# Substitutions in a nanobody against a Bradyrhizobium DUF6894 protein

The target is a DUF6894 domain-containing protein from Bradyrhizobium.

Target sequence: MRTYYFDMKDGVPARDRVGLAFASDADAIRHSELMAKQIRDRQPIGDVDRHIVIVDDLGKEIHRQAIYPGGV

Starting nanobody, numbered sequentially rather than by an antibody scheme: QVQLVESGGGLVQSGDSLRLSCTASGRTSGLLFMGWYRQAPGKRRELVADIIIPSSINYADSVKGRFTISRDNTKDTVYLQMNSLKPEDTAVYYCNAVNVRLLKEYWGKGTQVTVSS

A model of the two together, with the target as the first chain:
């Protein structure tokens, strides 16, 4: 289990200061896909540049998850 | 746990204004969405307005120009200023909040707004 941080980016970053534990990078990436879907379901039209950045507990960027098609 | 408490509902006349408040308490860090839904008798619950941190705002077409949502950045409180109220705005208004990182959604118990003609 490692801690991952899920930052929100849209030109004004929102940092995740708490994090969540997952067994693998793949599990953390799947979680970001669910986060993106939850946002899209509520706001189907939005900023295409808005995305989620996953950072591991060593400070390494693992993944960028687009929220809207055509982003990232 | 997050608890949402609405206030500010009531009975008013057409053309009047009301201001709703919703305060979140408990483990409130990470609430990305906060906003308002409403449900009239016999109708589906519908989005009225929401705010995504830091400042993305969305309104239902039926309330644009009349309603304004705002959030106190130093508190876990969201407001809905409702101007030029119409009988069609009569509904129970529900506060809603979402912690997107945790994939958790929270609802208040609702506050009644009644607009007489």
């Amino acid at each position: 289990m490692r801690t991952y941080y899920f930052d929100m980016k849209d030109g004004v970053p929102a940092r995740d200061r708490v994090g969540l534990a997952f067994a693998s990078d793949a599990d953390a990436i799947r979680h970001s896909e669910l986060m993106a879907k939850q946002i899209r379901d509520r706001q189907p039209i939005g900023d295409v540049d808005r995305h989620i950045v996953i950072v591991d507990d060593l400070g390494k960027e693992i993944h960028r998850q687009a929220i809207y098609p055509g982003g990232v | 746990q997050v608890q949402l408490v609405e206030s500010g509902g009531g009975l008013v006349q057409s053309g009047d204004s009301l201001r709703l408040s919703c305060t979140a308490s408990g483990r409130t860090s990470g609430l990305l969405f906060m906003g308002w839904y409403r449900q009239a008798p016999g109708k589906r619950r519908e989005l009225v307005a929401d705010i995504i941190i830091p400042s993305s705002i969305n309104y239902a077409d039926s309330v644009k120009g009349r309603f304004t949502i705002s959030r106190d950045n130093t508190k876990d409180t969201v407001y809905l200023q409702m101007n030029s109220l119409k009988p069609e705005d009569t509904a129970v208004y529900y506060c809603n909040a979402v912690n997107v990182r945790l994939l958790k959604e929270y609802w208040g118990k609702g506050t009644q707004v009644t607009v007489s003609s």

All structures and changes in binding described here are computed predictions, not measurements.

## 1. Ile52Leu

Ile52Leu, in the binder's CDR2 loop, is computed to be favorable relative to the starting design. Isoleucine lies against target Gln43, whereas leucine meets target Arg50. Elsewhere, binder Asn58 gains a hydrogen bond to the backbone of target Arg42 and binder Val98 reaches the same residue, while binder Leu32 and Leu102 lose their packing. Moving the side-chain branch point may let the interface settle differently. This mutant becomes the running best.

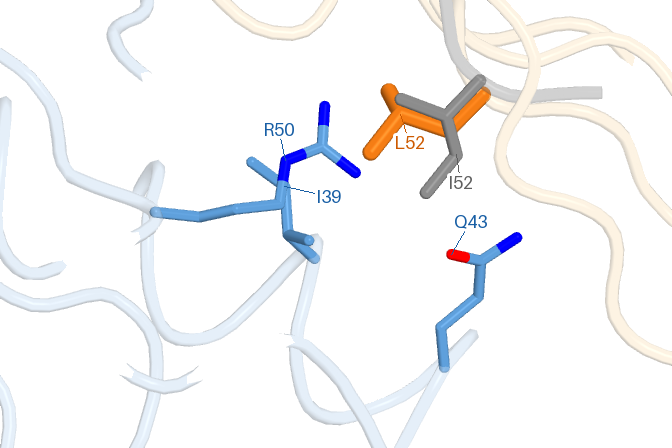
Ile52Leu, with the old side chain in gray, the new one in orange, and target Ile39, Gln43 and Arg50 in blue. Each close-up shows one of several predicted models, with close polar atoms joined by dashes; some don't hold up in repeat predictions, and the text doesn't count them.

## 2. Arg101Leu

In CDR3, Arg101Leu is computed to be neutral. Arginine forms a salt bridge with target Asp16 and a hydrogen bond to the backbone of target Gly19. Leucine gives these up but adds contact with target Phe6, stays against Leu20 and keeps its main-chain hydrogen bond to His31. Nonpolar packing seems to compensate for the lost polar bonds. The running best is unchanged.

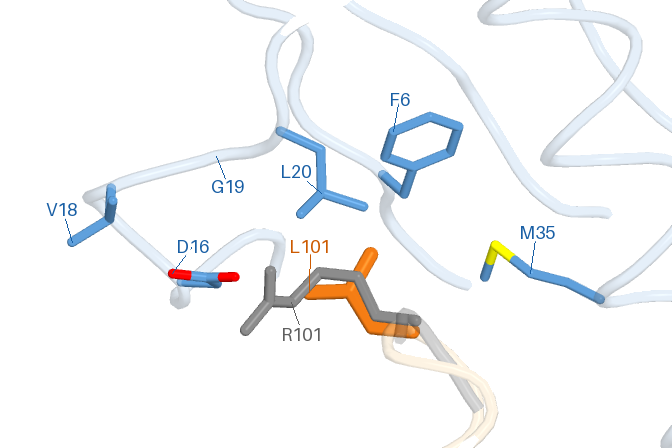
Arg101Leu among target Phe6, Asp16, Val18, Gly19, Leu20 and Met35.

## 3. Asp50Asn and Val98Leu

Together, Asp50Asn in CDR2 and Val98Leu in CDR3 are computed to be favorable. Asparagine keeps the aspartate's hydrogen bond to target Gln43 and adds one to the backbone of target Arg42. An amide can donate to a backbone carbonyl, as a carboxylate cannot, which may account for part of the gain. Leu98 rests on Arg42 but loses the valine's contact with target Gln38, and binder Asn96 no longer bonds to Arg42. The effects cannot be separated, and both substitutions enter the running best.

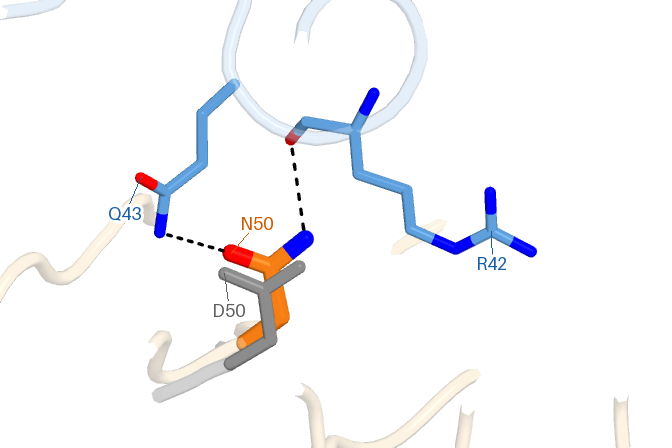
Asp50Asn beside target Arg42 and Gln43.

## 4. Phe33Val, Leu98Trp and Leu103Tyr

The mutant combining Phe33Val in CDR1 with Leu98Trp and Leu103Tyr in CDR3 is computed to be strongly unfavorable. Phe33 spans target Ile39, Arg42 and Gln43, while the short valine makes no lasting contact. Both new aromatic residues reach target Gln38, and the tyrosine bonds to the backbone of target His31. Lost packing at position 33 or excess bulk against the target helix could outweigh these additions. None of the three is kept.

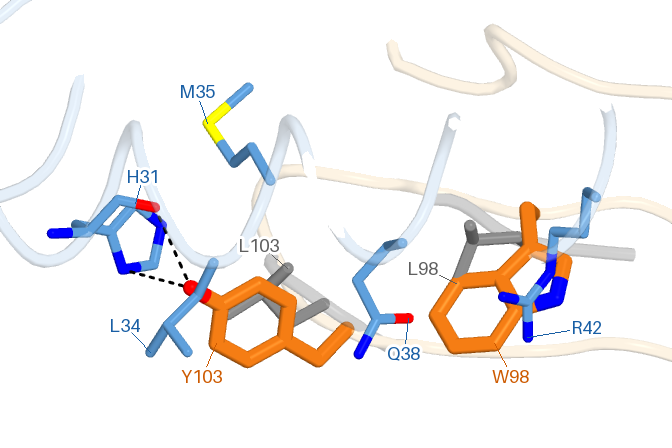
Leu103Tyr and Leu98Trp with target His31, Leu34, Met35, Gln38 and Arg42.

## 5. Ser56Gln

The CDR2 substitution Ser56Gln is computed to make little difference. Glutamine retains the serine's main-chain bond to target Gln43 and adds hydrogen bonds to target Gln43, Tyr68 and the Asp47 backbone. Such bonds may only repay the cost of displacing water and ordering a flexible side chain. The running best keeps serine.

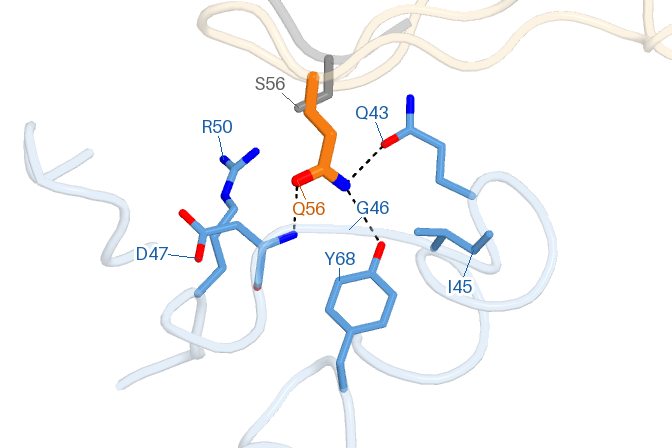
Ser56Gln with target Gln43, Gly46, Asp47, Arg50 and Tyr68.

## 6. Leu103Tyr

On its own, Leu103Tyr is computed to be unfavorable. The CDR3 leucine covers a helical patch formed by target His31, Leu34 and Met35. Tyrosine leaves that patch and lies against target Gln38, suggesting that the largely nonpolar surface suits a compact aliphatic group better than a long phenolic one. Leucine stays.

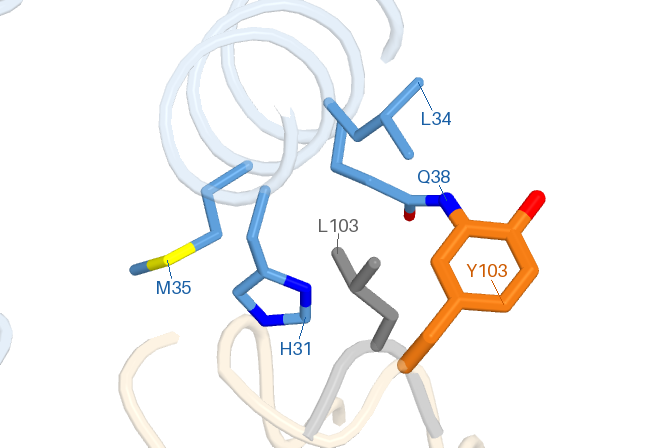
Leu103Tyr beside target His31, Leu34, Met35 and Gln38.

## 7. Asn96Thr and Leu102Ile

Pairing Asn96Thr with Leu102Ile in CDR3 is computed to be neutral. Asn96 only grazes target Arg42, and threonine has no persistent partner. Isoleucine turns a marginal contact with target Leu20 into steady packing. Both positions appear peripheral, although opposing effects could cancel, and neither substitution is carried forward.

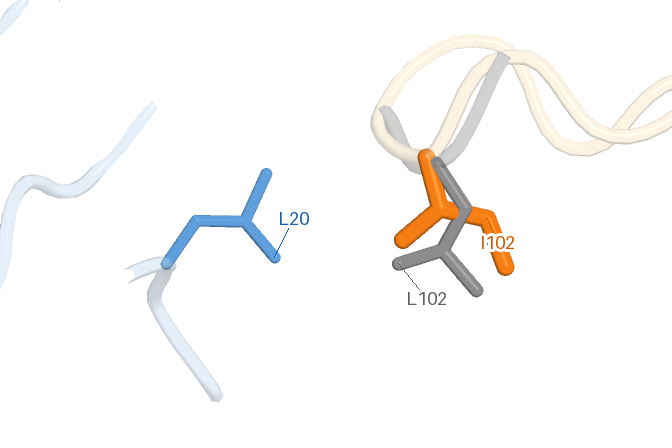
Leu102Ile next to target Leu20.

## 8. Phe33Met

Phe33Met is computed to be favorable and joins the running best. In this CDR1 position, methionine touches the same target residues as phenylalanine: Ile39, Arg42 and Gln43. The contacts therefore do not explain the gain. One possibility is that a flexible chain, with a reach that valine lacks, follows the end of the helix more closely than a rigid ring.

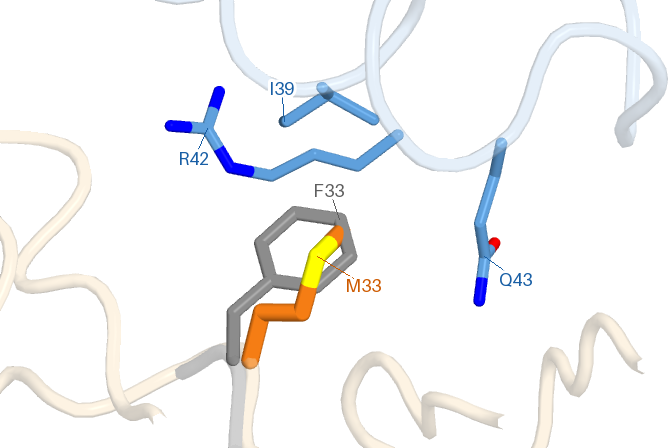
Phe33Met with target Ile39, Arg42 and Gln43.

## 9. Asn50His, Ile51Asp and Val100Leu

With Asn50His and Ile51Asp in CDR2 and Val100Leu in CDR3, the mutant is computed to be strongly unfavorable. Histidine leans on target Arg42 without the asparagine's bond to its backbone, and binder Ile53 loses its main-chain bond to target Arg50. Position 51 remains at the fringe of target Gln43, but a charge in place of isoleucine could disturb the nanobody's own packing. Leu100, like valine, contacts target Met35 and Ile39. No single cause is isolated, and all three are dropped.

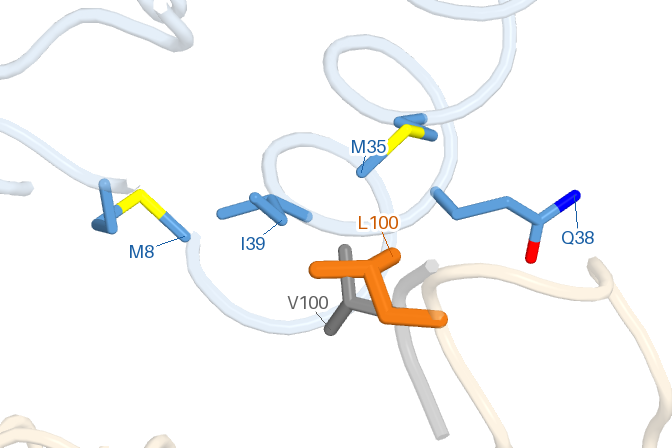
Val100Leu among target Met8, Met35, Gln38 and Ile39.

## 10. Asn50Gln, Leu98Ser and Glu105Asp

The combination of Asn50Gln, Leu98Ser and Glu105Asp is computed to be unfavorable. All three positions face target Arg42. Glutamine, a methylene longer than asparagine, misses the bond to the arginine's backbone. Serine exchanges the leucine's packing for a hydrogen bond, and aspartate preserves the glutamate's salt bridge. The changes at 50 and 98 seem the likelier causes, and the running best stands.

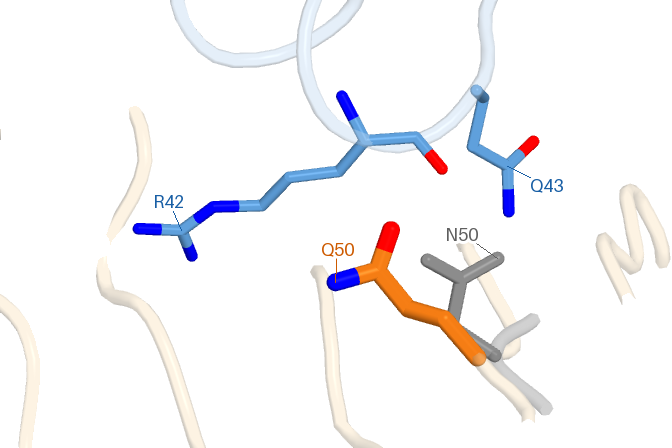
Asn50Gln beside target Arg42 and Gln43.

## 11. Ile57Val

Shortening a CDR2 side chain through Ile57Val is computed to be neutral. Either residue merely brushes target Gln43, so the missing methyl group probably has little role in recognition. Isoleucine is retained.

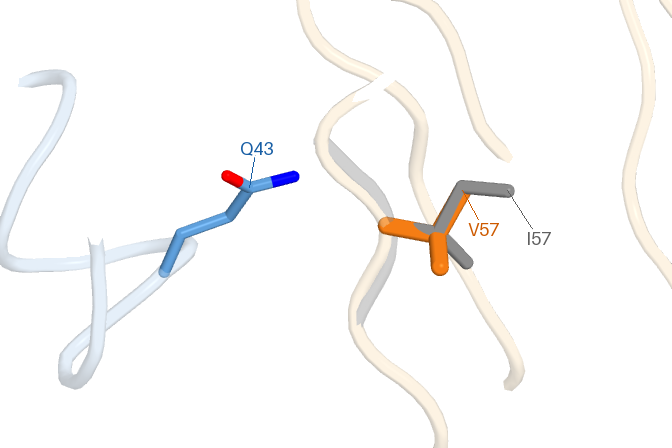
Ile57Val near target Gln43.

## 12. Leu103Tyr in the Met33 background

Made in the running best that now carries Met33, Leu103Tyr is again computed to be unfavorable. This time tyrosine keeps the leucine's contacts with target His31, Leu34 and Met35, extends to Gln38, and hydrogen-bonds to both the side chain and backbone of His31. These richer contacts do not account for the loss, which may reflect crowding or the cost of burying a hydroxyl group. Leucine remains.

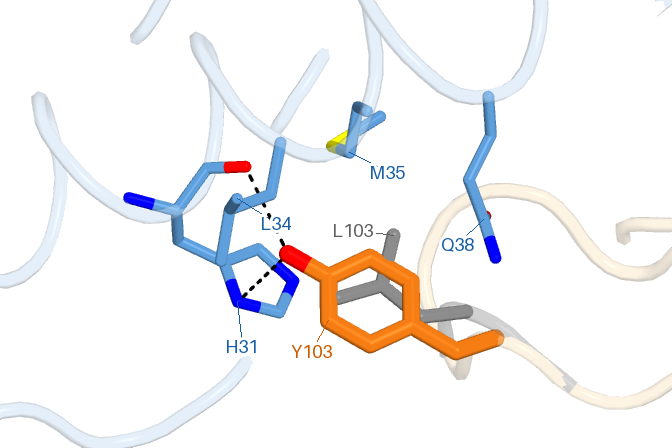
Leu103Tyr with target His31, Leu34, Met35 and Gln38.

## 13. Ile57Tyr

Ile57Tyr is computed to have no appreciable effect and is not adopted. Despite its size, tyrosine only skims target Gln43, as isoleucine does. Taken with the valine mutant, this suggests that the interface makes few demands on this CDR2 side chain.

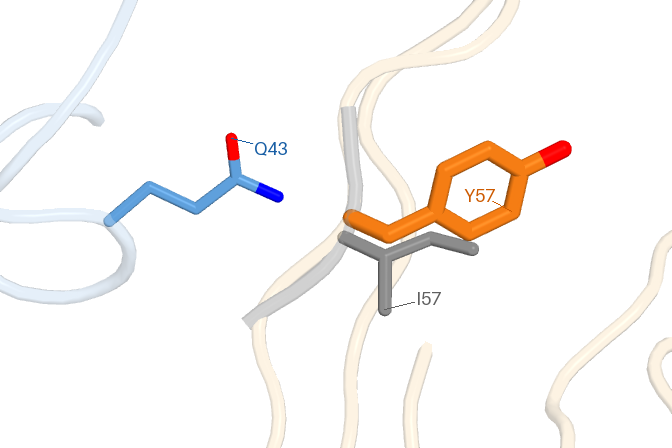
Ile57Tyr near target Gln43.

## 14. Leu31Pro, Ile53Gly and Arg101Leu

A mutant with Leu31Pro, Ile53Gly and Arg101Leu, one substitution in each CDR, is computed to be favorable. Leu31 has no stable partner, whereas proline sits against the target loop at Gly11 and Val12. Gly53 loses the main-chain bond to target Arg50, which now bonds to binder Ser56. Leu101 trades the salt bridge with target Asp16 for a nonpolar cluster of target Phe6, Val18, Leu20 and Met35. Binder Ser29 also gains contact with Val18, while binder Val100 leaves Met35.

Arg101Leu alone is neutral in mutant 2, so the gain may depend on its companions or on the altered background. All three pass into the running best.

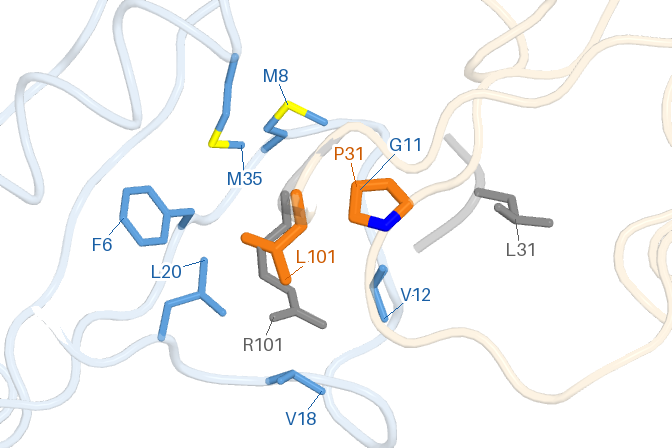
Arg101Leu and Leu31Pro with target Phe6, Gly11, Val12, Val18, Leu20 and Met35.

## 15. Leu52Ile and Asn58Leu

The CDR2 pair Leu52Ile and Asn58Leu is computed to be strongly unfavorable. Leu52 makes light contact across target Met8, Asp10, Ile39, Gln43 and Arg50, while isoleucine settles on Gln43. Leu58 still touches Gln43, but its side chain cannot form the asparagine's bond to the target Arg42 backbone. Binder Asn50 also loses its bond to Gln43. Disruption of this polar network is a plausible cause, though mutant 1 suggests that isoleucine has its own cost. Neither is kept.

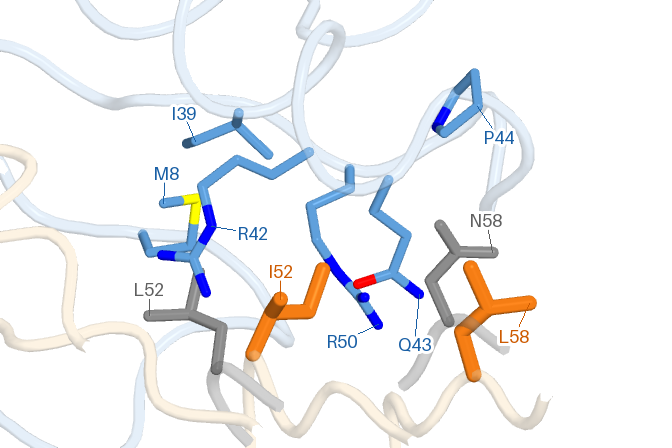
Leu52Ile and Asn58Leu with target Met8, Ile39, Arg42, Gln43, Pro44 and Arg50.

## 16. Ser29Ala

In CDR1, Ser29Ala is computed to be neutral. Both residues lie against target Val18, a nonpolar contact that apparently has no need of the hydroxyl group. The running best keeps serine.

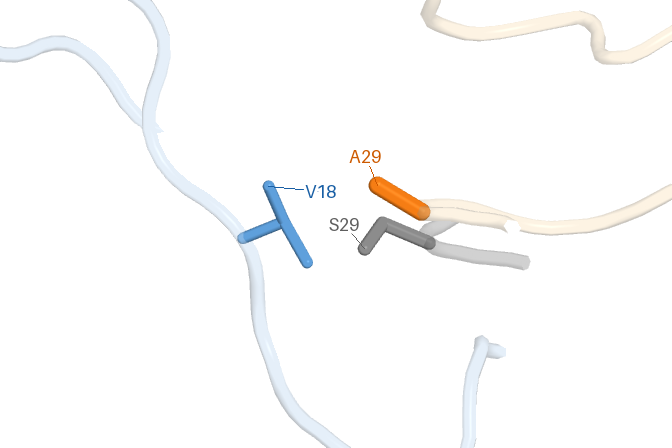
Ser29Ala next to target Val18.

## 17. Asn50Gly

Removing the amide side chain by Asn50Gly is computed to be strongly unfavorable. The hydrogen bonds to target Gln43 and the Arg42 backbone disappear, leaving only a faint contact with Gln43. This single substitution isolates the importance of Asn50, probably through those bonds, although glycine may also loosen CDR2. Asparagine stays.

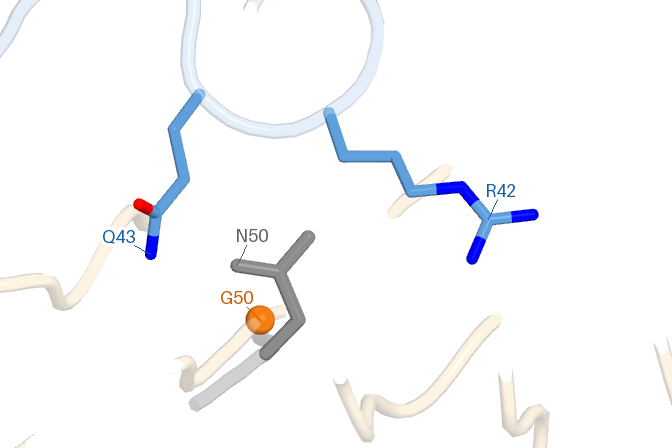
Asn50Gly beside target Arg42 and Gln43.

## 18. Leu101Tyr

Leu101Tyr is computed to be unfavorable. The CDR3 tyrosine keeps contact with target Phe6 and Met35 and gains a hydrogen bond to the Phe6 backbone, but loses the leucine's packing against target Val18 and Leu20. Since the long arginine is tolerated here, the ring's rigid shape seems a likelier problem than its length. Leucine is retained.

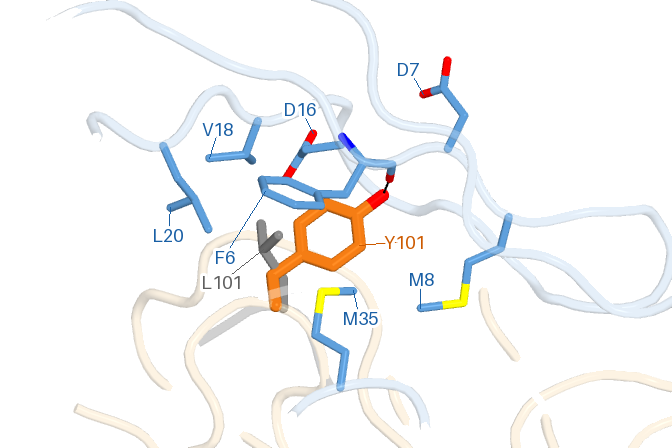
Leu101Tyr among target Phe6, Asp16, Val18, Leu20 and Met35.

## 19. Asn50Asp, Pro54Lys and Leu98Val

Combining Asn50Asp, Pro54Lys and Leu98Val is computed to be strongly unfavorable. Aspartate forms a salt bridge with target Arg42 and still bonds to Gln43, but lacks the bond to the arginine's backbone. Val98 meets target Gln38 instead of Arg42, and binder Met33 loses target Ile39. Lys54, replacing a CDR2 proline with no steady partner, scarcely reaches target Asp10. The result is consistent with undoing mutant 3, although the lysine may contribute. The running best is unchanged.

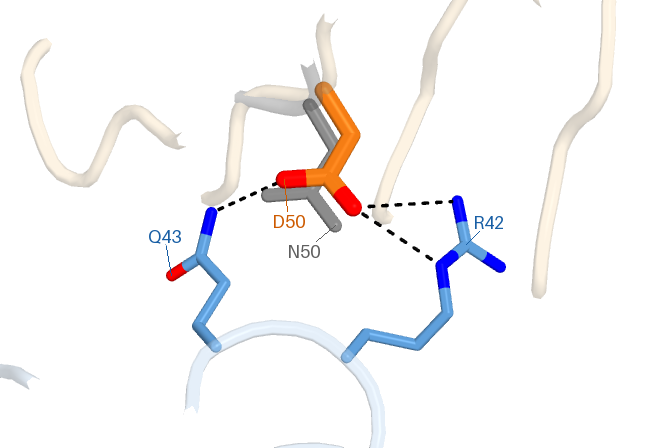
Asn50Asp beside target Arg42 and Gln43.

## The resulting design

Mutant 14 is the best overall. It carries Leu31Pro, Phe33Met, Asp50Asn, Ile52Leu, Ile53Gly, Val98Leu and Arg101Leu, and is computed to be far more favorable than the start, with a confidently predicted interface.

Final sequence: QVQLVESGGGLVQSGDSLRLSCTASGRTSGPLMMGWYRQAPGKRRELVANILGPSSINYADSVKGRFTISRDNTKDTVYLQMNSLKPEDTAVYYCNALNVLLLKEYWGKGTQVTVSS

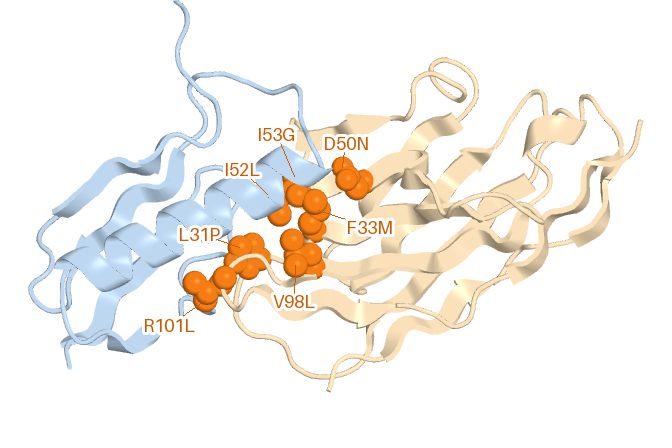
The final complex, with the target in pale blue, the binder in pale orange and the side chains that differ from the start as orange spheres.

## What the target wants from a binder

Around target Arg42 and Gln43, the predictions favor short, neutral amides. Binder Asn50 and Asn58 both bond to the Arg42 backbone, with the clearer evidence for Asn50: every replacement loses that bond and occurs in an unfavorable mutant. Nearby, methionine is preferred to phenylalanine at binder position 33, and leucine to isoleucine at 52. Binder Leu98, tested only in combinations, lies against Arg42, and Glu105 pairs with its charge.

On the target's nonpolar surfaces, the predictions favor medium-sized aliphatic side chains. Binder Leu103 covers the helix at target His31, Leu34 and Met35, and binder Val100 meets Ile39. Binder Leu101 sits among target Phe6, Val18, Leu20 and Met35, though arginine does about as well in the one direct comparison. In CDR1, Pro31 contacts target Gly11 and Val12, and Arg27 forms a salt bridge with target Asp16.

Binder positions 29, 56 and 57 tolerate the substitutions tried, as do 96 and 102 when changed together. The predictions argue against tyrosine at 101 or 103 and removal of the Asn50 side chain and, less directly, against a short residue at 33 or a nonpolar one at 58. Extra hydrogen bonds alone do not ensure better predicted binding: the side chain that supplies them apparently must also fit the surface.